# Designing a minibinder against a Parasutterella 4Fe-4S binding protein

The target was a 4Fe-4S binding protein from Parasutterella, possibly one domain of it.

Target sequence: PCVTVKTFDITGNVEVPETDLSGFDFVVFGAPVYAGRIPACSVDRFKKMKGSGTPCALVLTYGNRAYEDATRELGDIAEANGFRIKGVATMASQHTYGQIQLGRPNKDDIAELQEFYFHMLAKAEEPETVIPPGNYPYKVVETKAKFKPTTNGNCLACGMCIRDCPVGAIEEDIKTVNDNCIGCMRCVKNCPMKAKSVVADAFSDFEKLLSERLKNRKENEFFV

Starting binder: MYDNYIIPLIEALSKAFKDKDKDKDKDSDKEEALQEILEALVSPLYKTWQQNTFFVVAISNDNDDDSLSISEIVREVLEALEELQ

Here is the predicted structure of the unmutated complex.
């Protein structure tokens, strides 16, 4: 017996080709939540994924505040593209900013998601579908970052951050972050030299405020 | 949503899978396929969520002919585990 797993990381600064997933037994769509929505740049990329009655689950990670309309938004794309939503998981994880829920996902989070997947796989061929939570029209959100990262002297000019930026906000000089930035902090998190950071007193104050407001753990939620 | 019994049952299945003297290629094949599916679902989780990515994961059991689908394998294993209780 052989299990085929295809993972499509559609985050980076590359064109996502139209992709036929109708030959698979089960598909998982995953996205972070930004301000109660999926990232605006992800919408057209998810729309490239095509099914033909293909069962799927939605997995949304959020930084311990709220997922709001993101679940509905991702679900609408999946349904329009031929997928049958069998369930939705909202996973409270470490927030992009601050010291919120460090160590998430932890062992218990993984176990809960494994149970969810088991349930999804067991009912994948059944006709019933799940309506994701959230509202339409979706919450109106600002997509531009208030705090843009800067680059310190540790930078080796490798260019990885340019390629990995989902919106192409990092200029070819590697150090300039333009107004396309959405504040996702991928370049901060993924830099192997830790050369990117947000260095501003207002950002530090904001991080402290968020850490205190969101210090209490939220439970993961599963819509099945 | 789920009882905590499913997690212990999955752990028991993993343990039983490691005990290869359970015998028979057919029973071992189903348990092995389920373990591969579970590993395939869990393995990308750590990387994907920690790196703040948008992703799609697609899985299938590549068996041809009369092979059980992934959901059929999972249901058979779940039914067998429930009989042990």

Every structure and every effect on binding described here was computed, and none was measured.

## The loops and the central strand

The first mutant put glutamine in place of Phe54, aspartate in place of Asn63 and threonine in place of Val77. Phe54 had nestled among target residues including Pro32, Pro39 and Phe46, Asn63 had touched the target's Pro1, and Val77 had no steady partner. Introducing these swaps left predicted affinity about the same, so the starting design remained the reference. Gln54 kept the backbone hydrogen bonds to the target's Ile10 and Thr11 but lost most of the packing, and Asp63 lost contact. Thr77 reached the target's Phe118, perhaps compensating.

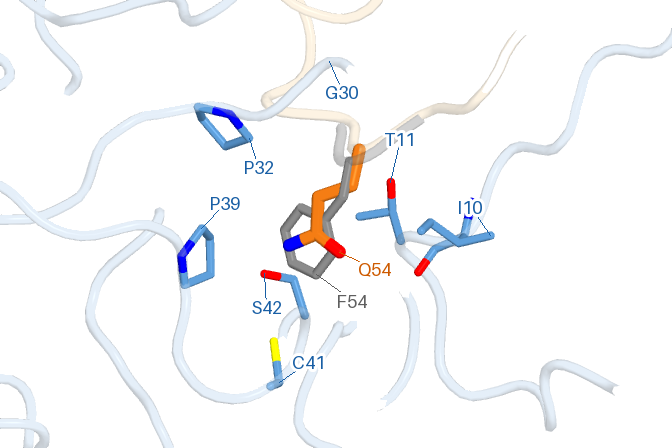
Glutamine (orange) in place of Phe54 (gray), with target residues in blue, including Ile10, Thr11, Pro32 and Ser42. Throughout, dashed lines are the polar contacts of just the one model drawn; only those that persist from model to model count as bonds in the text.

Next came aspartate in place of Gln50, whose backbone had bonded to the target's Lys189, and serine in place of Val74, which had rested on the target's Phe118, Leu121 and Ala122. This mutant was expected to bind more avidly and became the reference. Asp50 only grazed Lys189, and Ser74 kept Leu121 and Ala122. The gain may have come indirectly, as the binder's second helix made new contacts with the target's Ile110 and Tyr117.

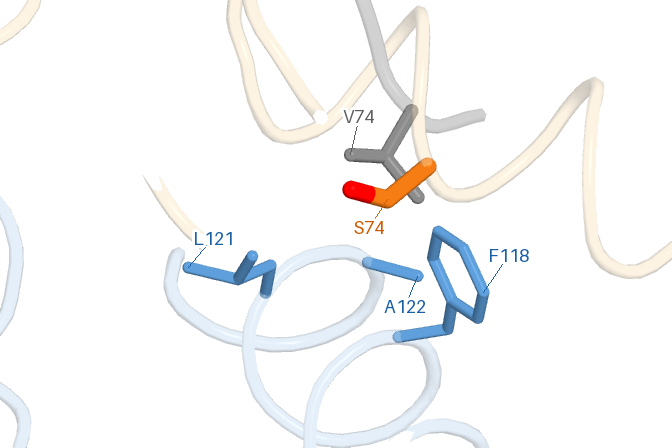
Serine in place of Val74, beside the target's Phe118, Leu121 and Ala122.

Another mutant carried isoleucine in place of Ser14, leucine in place of Pro44 and lysine in place of Ser60. Ser14 had no steady partner, Pro44 had brushed the target's Thr7, and Ser60, in the strand, had paired with the target's Thr4 and touched its Phe24. Relative to the reference, this was a better predicted binder, and all three swaps were carried forward. Ile14 and Lys60 added no contacts, while Leu44 settled against the target's Val28 and Tyr117. Leucine suits helices and hydrophobic surfaces, making it a plausible contributor, though it was not tested alone.

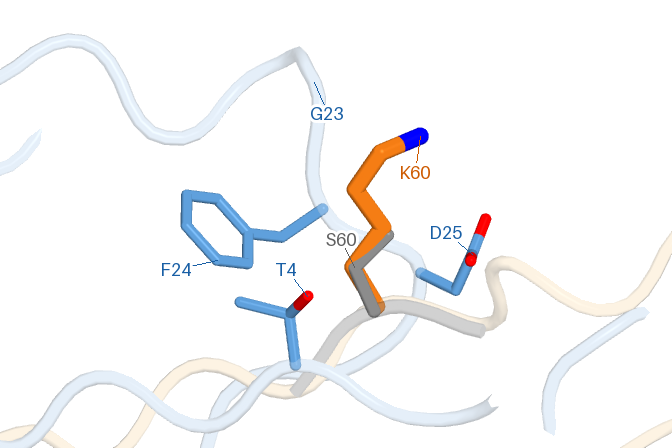
Lysine in place of Ser60, near the target's Thr4, Phe24 and Asp25.

## The helices and their flanking loops

Phenylalanine in place of Tyr2, which had lain against the target's Pro105 and Ile110, was paired with leucine in place of Gln85, which had no steady partner. The modelled interaction lost strength against the reference. Phe2 kept both contacts and Leu85 made none, so local contacts did not explain the loss.

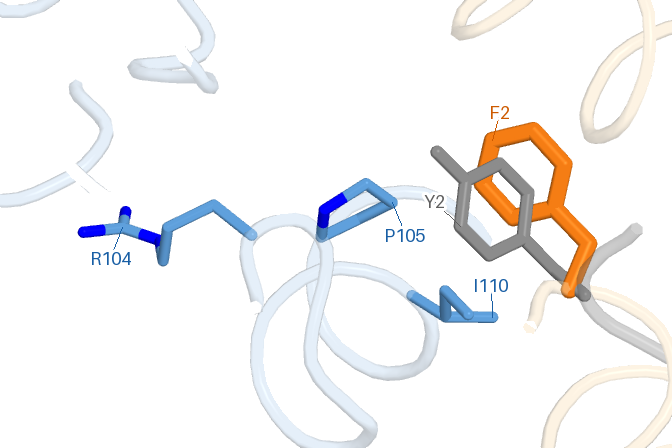
Phenylalanine in place of Tyr2, near the target's Pro105 and Ile110.

The next swaps were arginine in place of Asn52 and leucine in place of Val77. Asn52 had hydrogen-bonded to the target's Tyr34 and, through its backbone, Arg186; Val77 by now touched the target's Phe118. This mutant was predicted to bind far less tightly than the reference. Leu77 kept its contact, but Arg52 lost the Tyr34 bond and brought a positive charge close to the target's Lys189, where repulsion probably contributed.

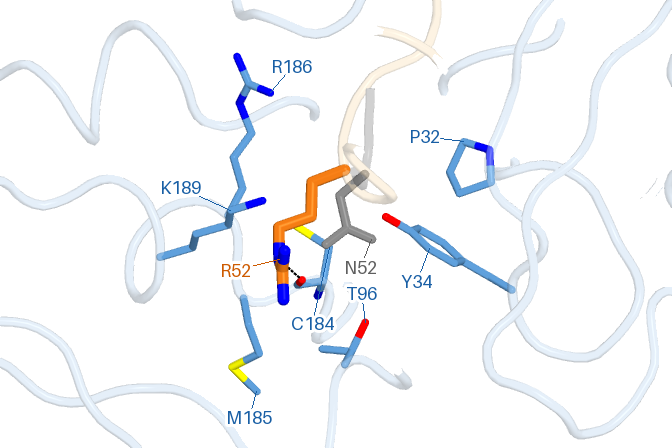
Arginine in place of Asn52, near the target's Tyr34, Arg186 and Lys189.

Serine in place of Tyr5 came with lysine in place of Asp62. Tyr5 had covered the target's Asn106, Lys107 and Ile110, while Asp62 had paired with the target's Cys2 and hydrogen-bonded to its Thr4. With these swaps, predicted engagement was severely impaired. Ser5 reached only Lys107, neighbouring binder residues lost contacts, and Lys62 gave up the Thr4 bond. A loosened first helix was one likely cause.

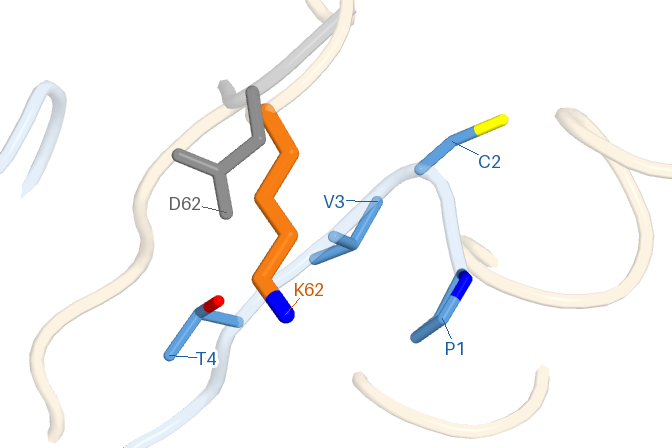
Lysine in place of Asp62, beside the target's Cys2, Val3 and Thr4.

One mutant had only glutamate in place of Lys47, a second-helix residue that had touched the target's Thr7 and formed a salt bridge with its Asp9. Introducing it lowered predicted affinity. Glu47 hardly met Thr7 and could not pair with another acid, so the broken bridge was the likely reason.

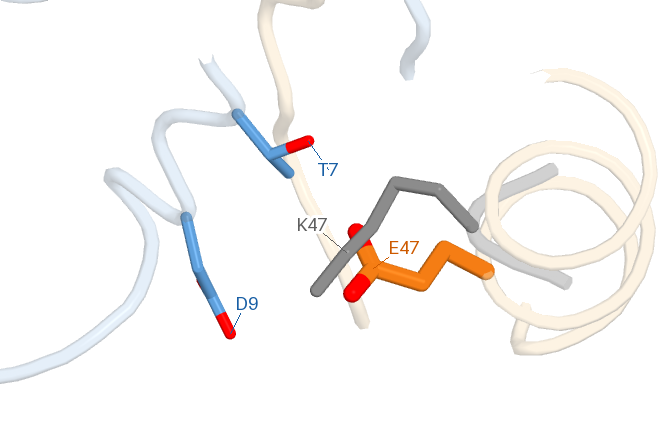
Glutamate in place of Lys47, near the target's Thr7 and Asp9.

In the first helix, tyrosine in place of Pro8 accompanied leucine in place of Ile10. Pro8 had no steady partner, and the binder's Ile10 had just grazed the target's Gln114. The mutant was expected to bind less avidly than the reference. Neither new side chain held the target, and the binder's Ile6 and Leu9 lost the target's Ile110, suggesting that the helix had shifted.

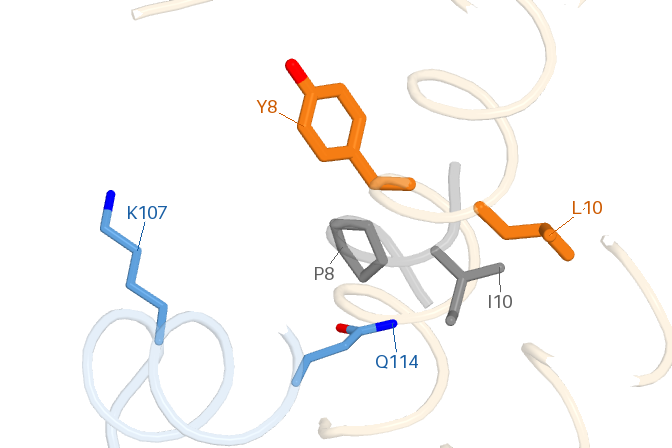
Leucine in place of Ile10 and tyrosine in place of Pro8, with the target's Lys107 and Gln114.

Serine in place of Tyr2 was combined with arginine in place of Phe54, removing the rings that had met the target's Pro105 and Ile110 and its Pro32–Phe46 pocket, respectively. Relative to the reference, this made a poorer predicted binder. Arg54 kept most of the packing and hydrogen-bonded to the target's Ser42, whereas Ser2 lost contact, as did Ile6 and Leu9 with Ile110. Since position 54 had earlier accepted glutamine, the N-terminal losses seemed the likelier cause.

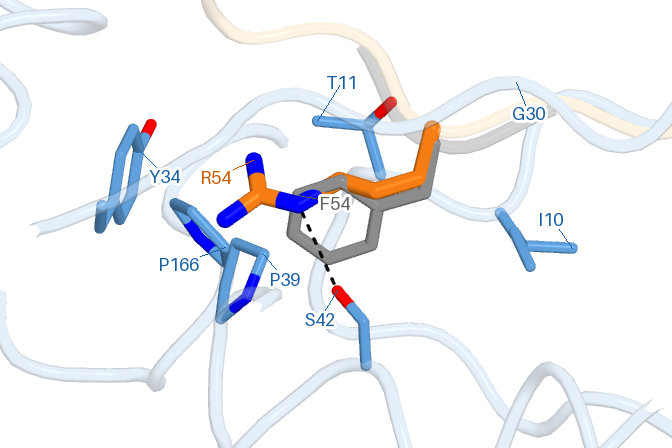
Arginine in place of Phe54, among the target's Ile10, Thr11, Pro39, Ser42 and Pro166.

## The strand and the helices around it

A further mutant had methionine in place of Val57, glutamate in place of Asp62 and histidine in place of Ser71. On the target, Val57 had contacted Thr7 and Val28, Asp62 had held Cys2 and Thr4, and Ser71 had touched Ala122. The modelled interaction kept roughly the strength of the reference, which was retained. Met57 added the target's Val5, Glu62 added Val3, and His71 moved to Leu121 and Glu125. The backbone pairing at 57 and 62 survived, perhaps mattering more than the extra packing.

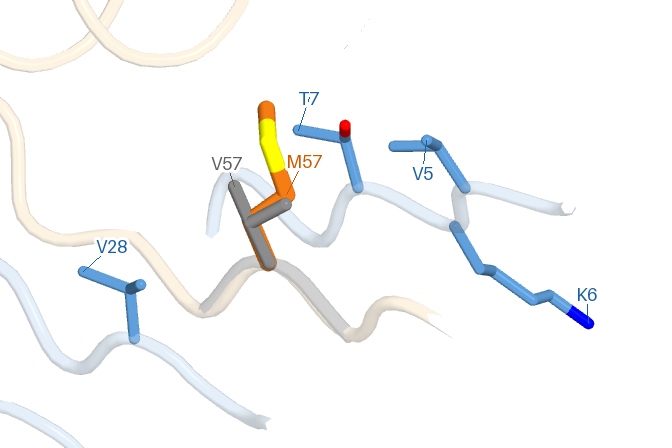
Methionine in place of Val57, near the target's Val5, Thr7 and Val28.

Then came valine in place of Leu44, which had leaned on the target's Val28 and Tyr117, and phenylalanine in place of Lys60, which had contacted its Thr4 and Phe24. This mutant bound far less tightly than the reference in the prediction. Phe60 preserved its contacts, but Val44 scarcely reached either partner. Valine, shorter and less suited to helices, probably left a gap.

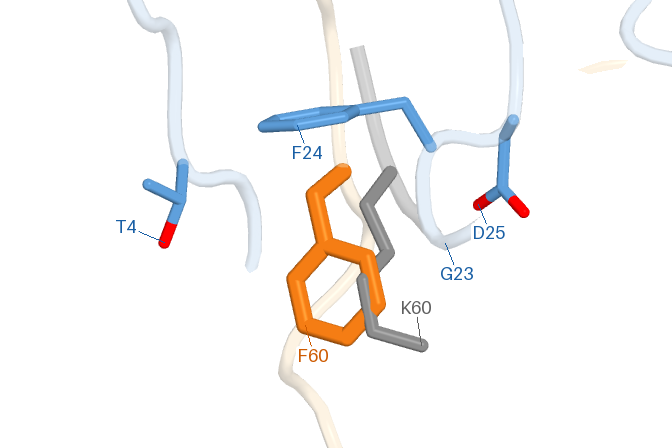
Phenylalanine in place of Lys60, near the target's Thr4, Phe24 and Asp25.

Phenylalanine in place of Leu13, which had rested on the target's Gln114 and Phe118, was tried with tyrosine in place of Leu44, the partner of the target's Val28 and Tyr117. Predicted engagement was greatly impaired. Phe13 made no steady contact, and Tyr44 left both partners to hydrogen-bond with the target's Thr7. Either ring may have been too bulky.

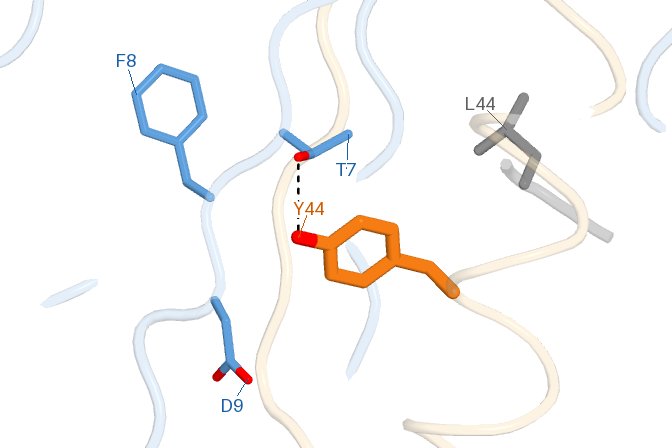
Tyrosine in place of Leu44, with the old binder laid onto the new pose, near the target's Thr7, Phe8 and Asp9.

Another combination was aspartate in place of Tyr5, tyrosine in place of Leu13 and glutamine in place of Asn52. On the target, these had contacted Asn106, Lys107 and Ile110; Gln114 and Phe118; and Tyr34 and Arg186, respectively. Introducing the swaps lowered predicted affinity. Tyr13 kept its partners, but Asp5 retained only Lys107 and Gln52 lost the Tyr34 bond. Both losses echoed earlier mutants, and either could have been responsible.

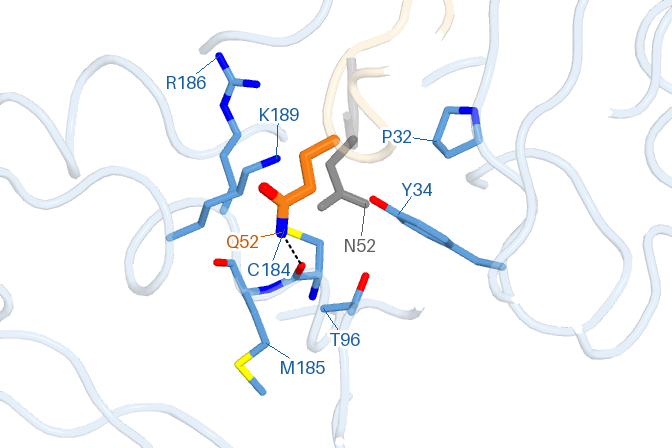
Glutamine in place of Asn52, near the target's Tyr34, Arg186 and Lys189.

## The second helix

Tyrosine in place of Leu44 was also tested alone, at the contact with the target's Val28 and Tyr117. The mutant was expected to bind far less avidly than the reference. Tyr44 again turned to the target's Thr7, and the binder's N-terminal region lost contacts. This swap therefore sufficed for a large loss, probably because the ring did not fit where leucine had.

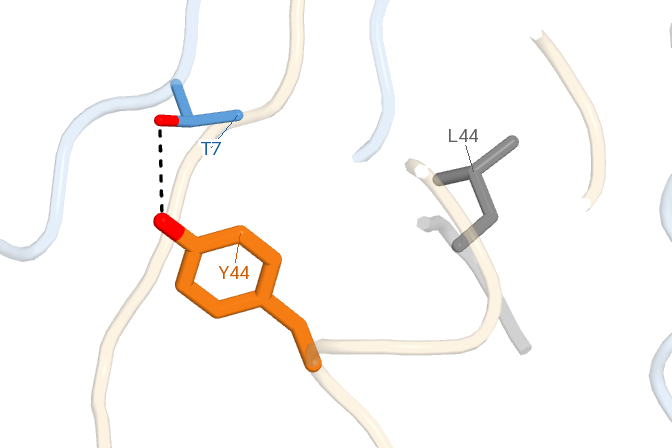
Tyrosine in place of Leu44 as a single swap, with the old binder laid onto the new pose, beside the target's Thr7.

Leucine in place of Trp49 removed a ring that had spanned the target's Thr61, Met91, Ser93, Pro105, Asp109 and Leu113. Relative to the reference, it made a better predicted binder and was kept. Leu49 touched the target's Pro105 and Ile110, and the binder's Gln51 gained a hydrogen bond to Ser93. Tryptophan may have crowded this site despite its broader contact.

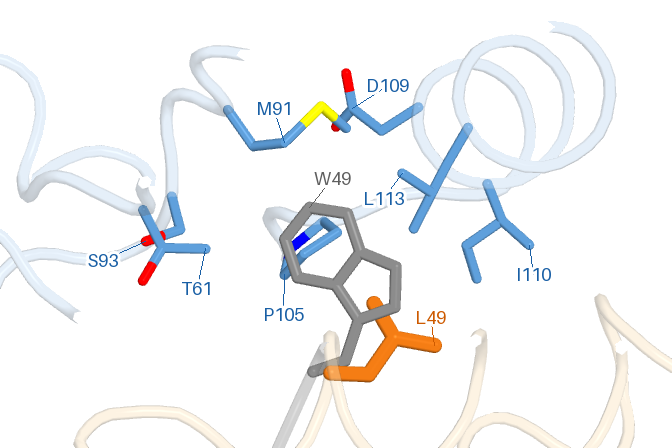
Leucine in place of Trp49, among the target's Thr61, Ser93, Pro105, Ile110 and Leu113.

## The whole interface

That mutant was the best overall, with a confidently modelled interface and far better predicted binding than the start. It carried Ile14, Leu44, Leu49, Asp50, Lys60 and Ser74.

Final binder: MYDNYIIPLIEALIKAFKDKDKDKDKDSDKEEALQEILEALVSLLYKTLDQNTFFVVAIKNDNDDDSLSISEISREVLEALEELQ

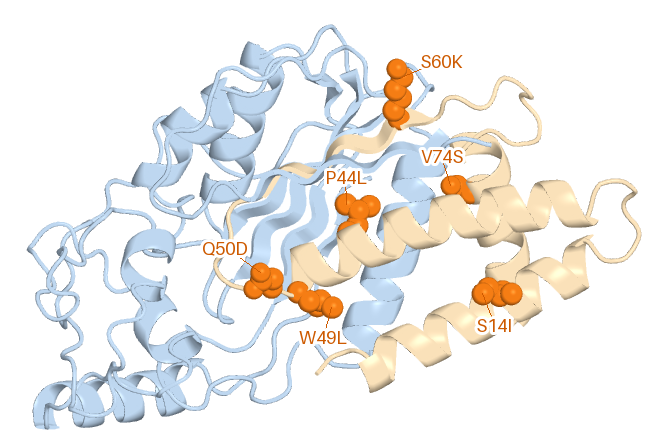
The final complex, with the target pale blue, the binder pale orange and side chains differing from the start as orange spheres.

The predictions favored a binder whose residues 54–62 paired through the backbone with target residues 2–10 on one side and 25–30 on the other, tolerating some side-chain variation. Around this strand, they favored leucine at binder position 44 against the target's Val28 and Tyr117, leucine over tryptophan at 49, and Lys47 facing the target's Asp9. With less certainty, since these changed only in combinations, they favored tyrosines at 2 and 5 beside the target's Ile110, and Asn52 bonded to its Tyr34. They argued against tyrosine at 44 and an acid at 47, and probably against valine at 44, arginine at 52 and small polar residues at 2 or 5.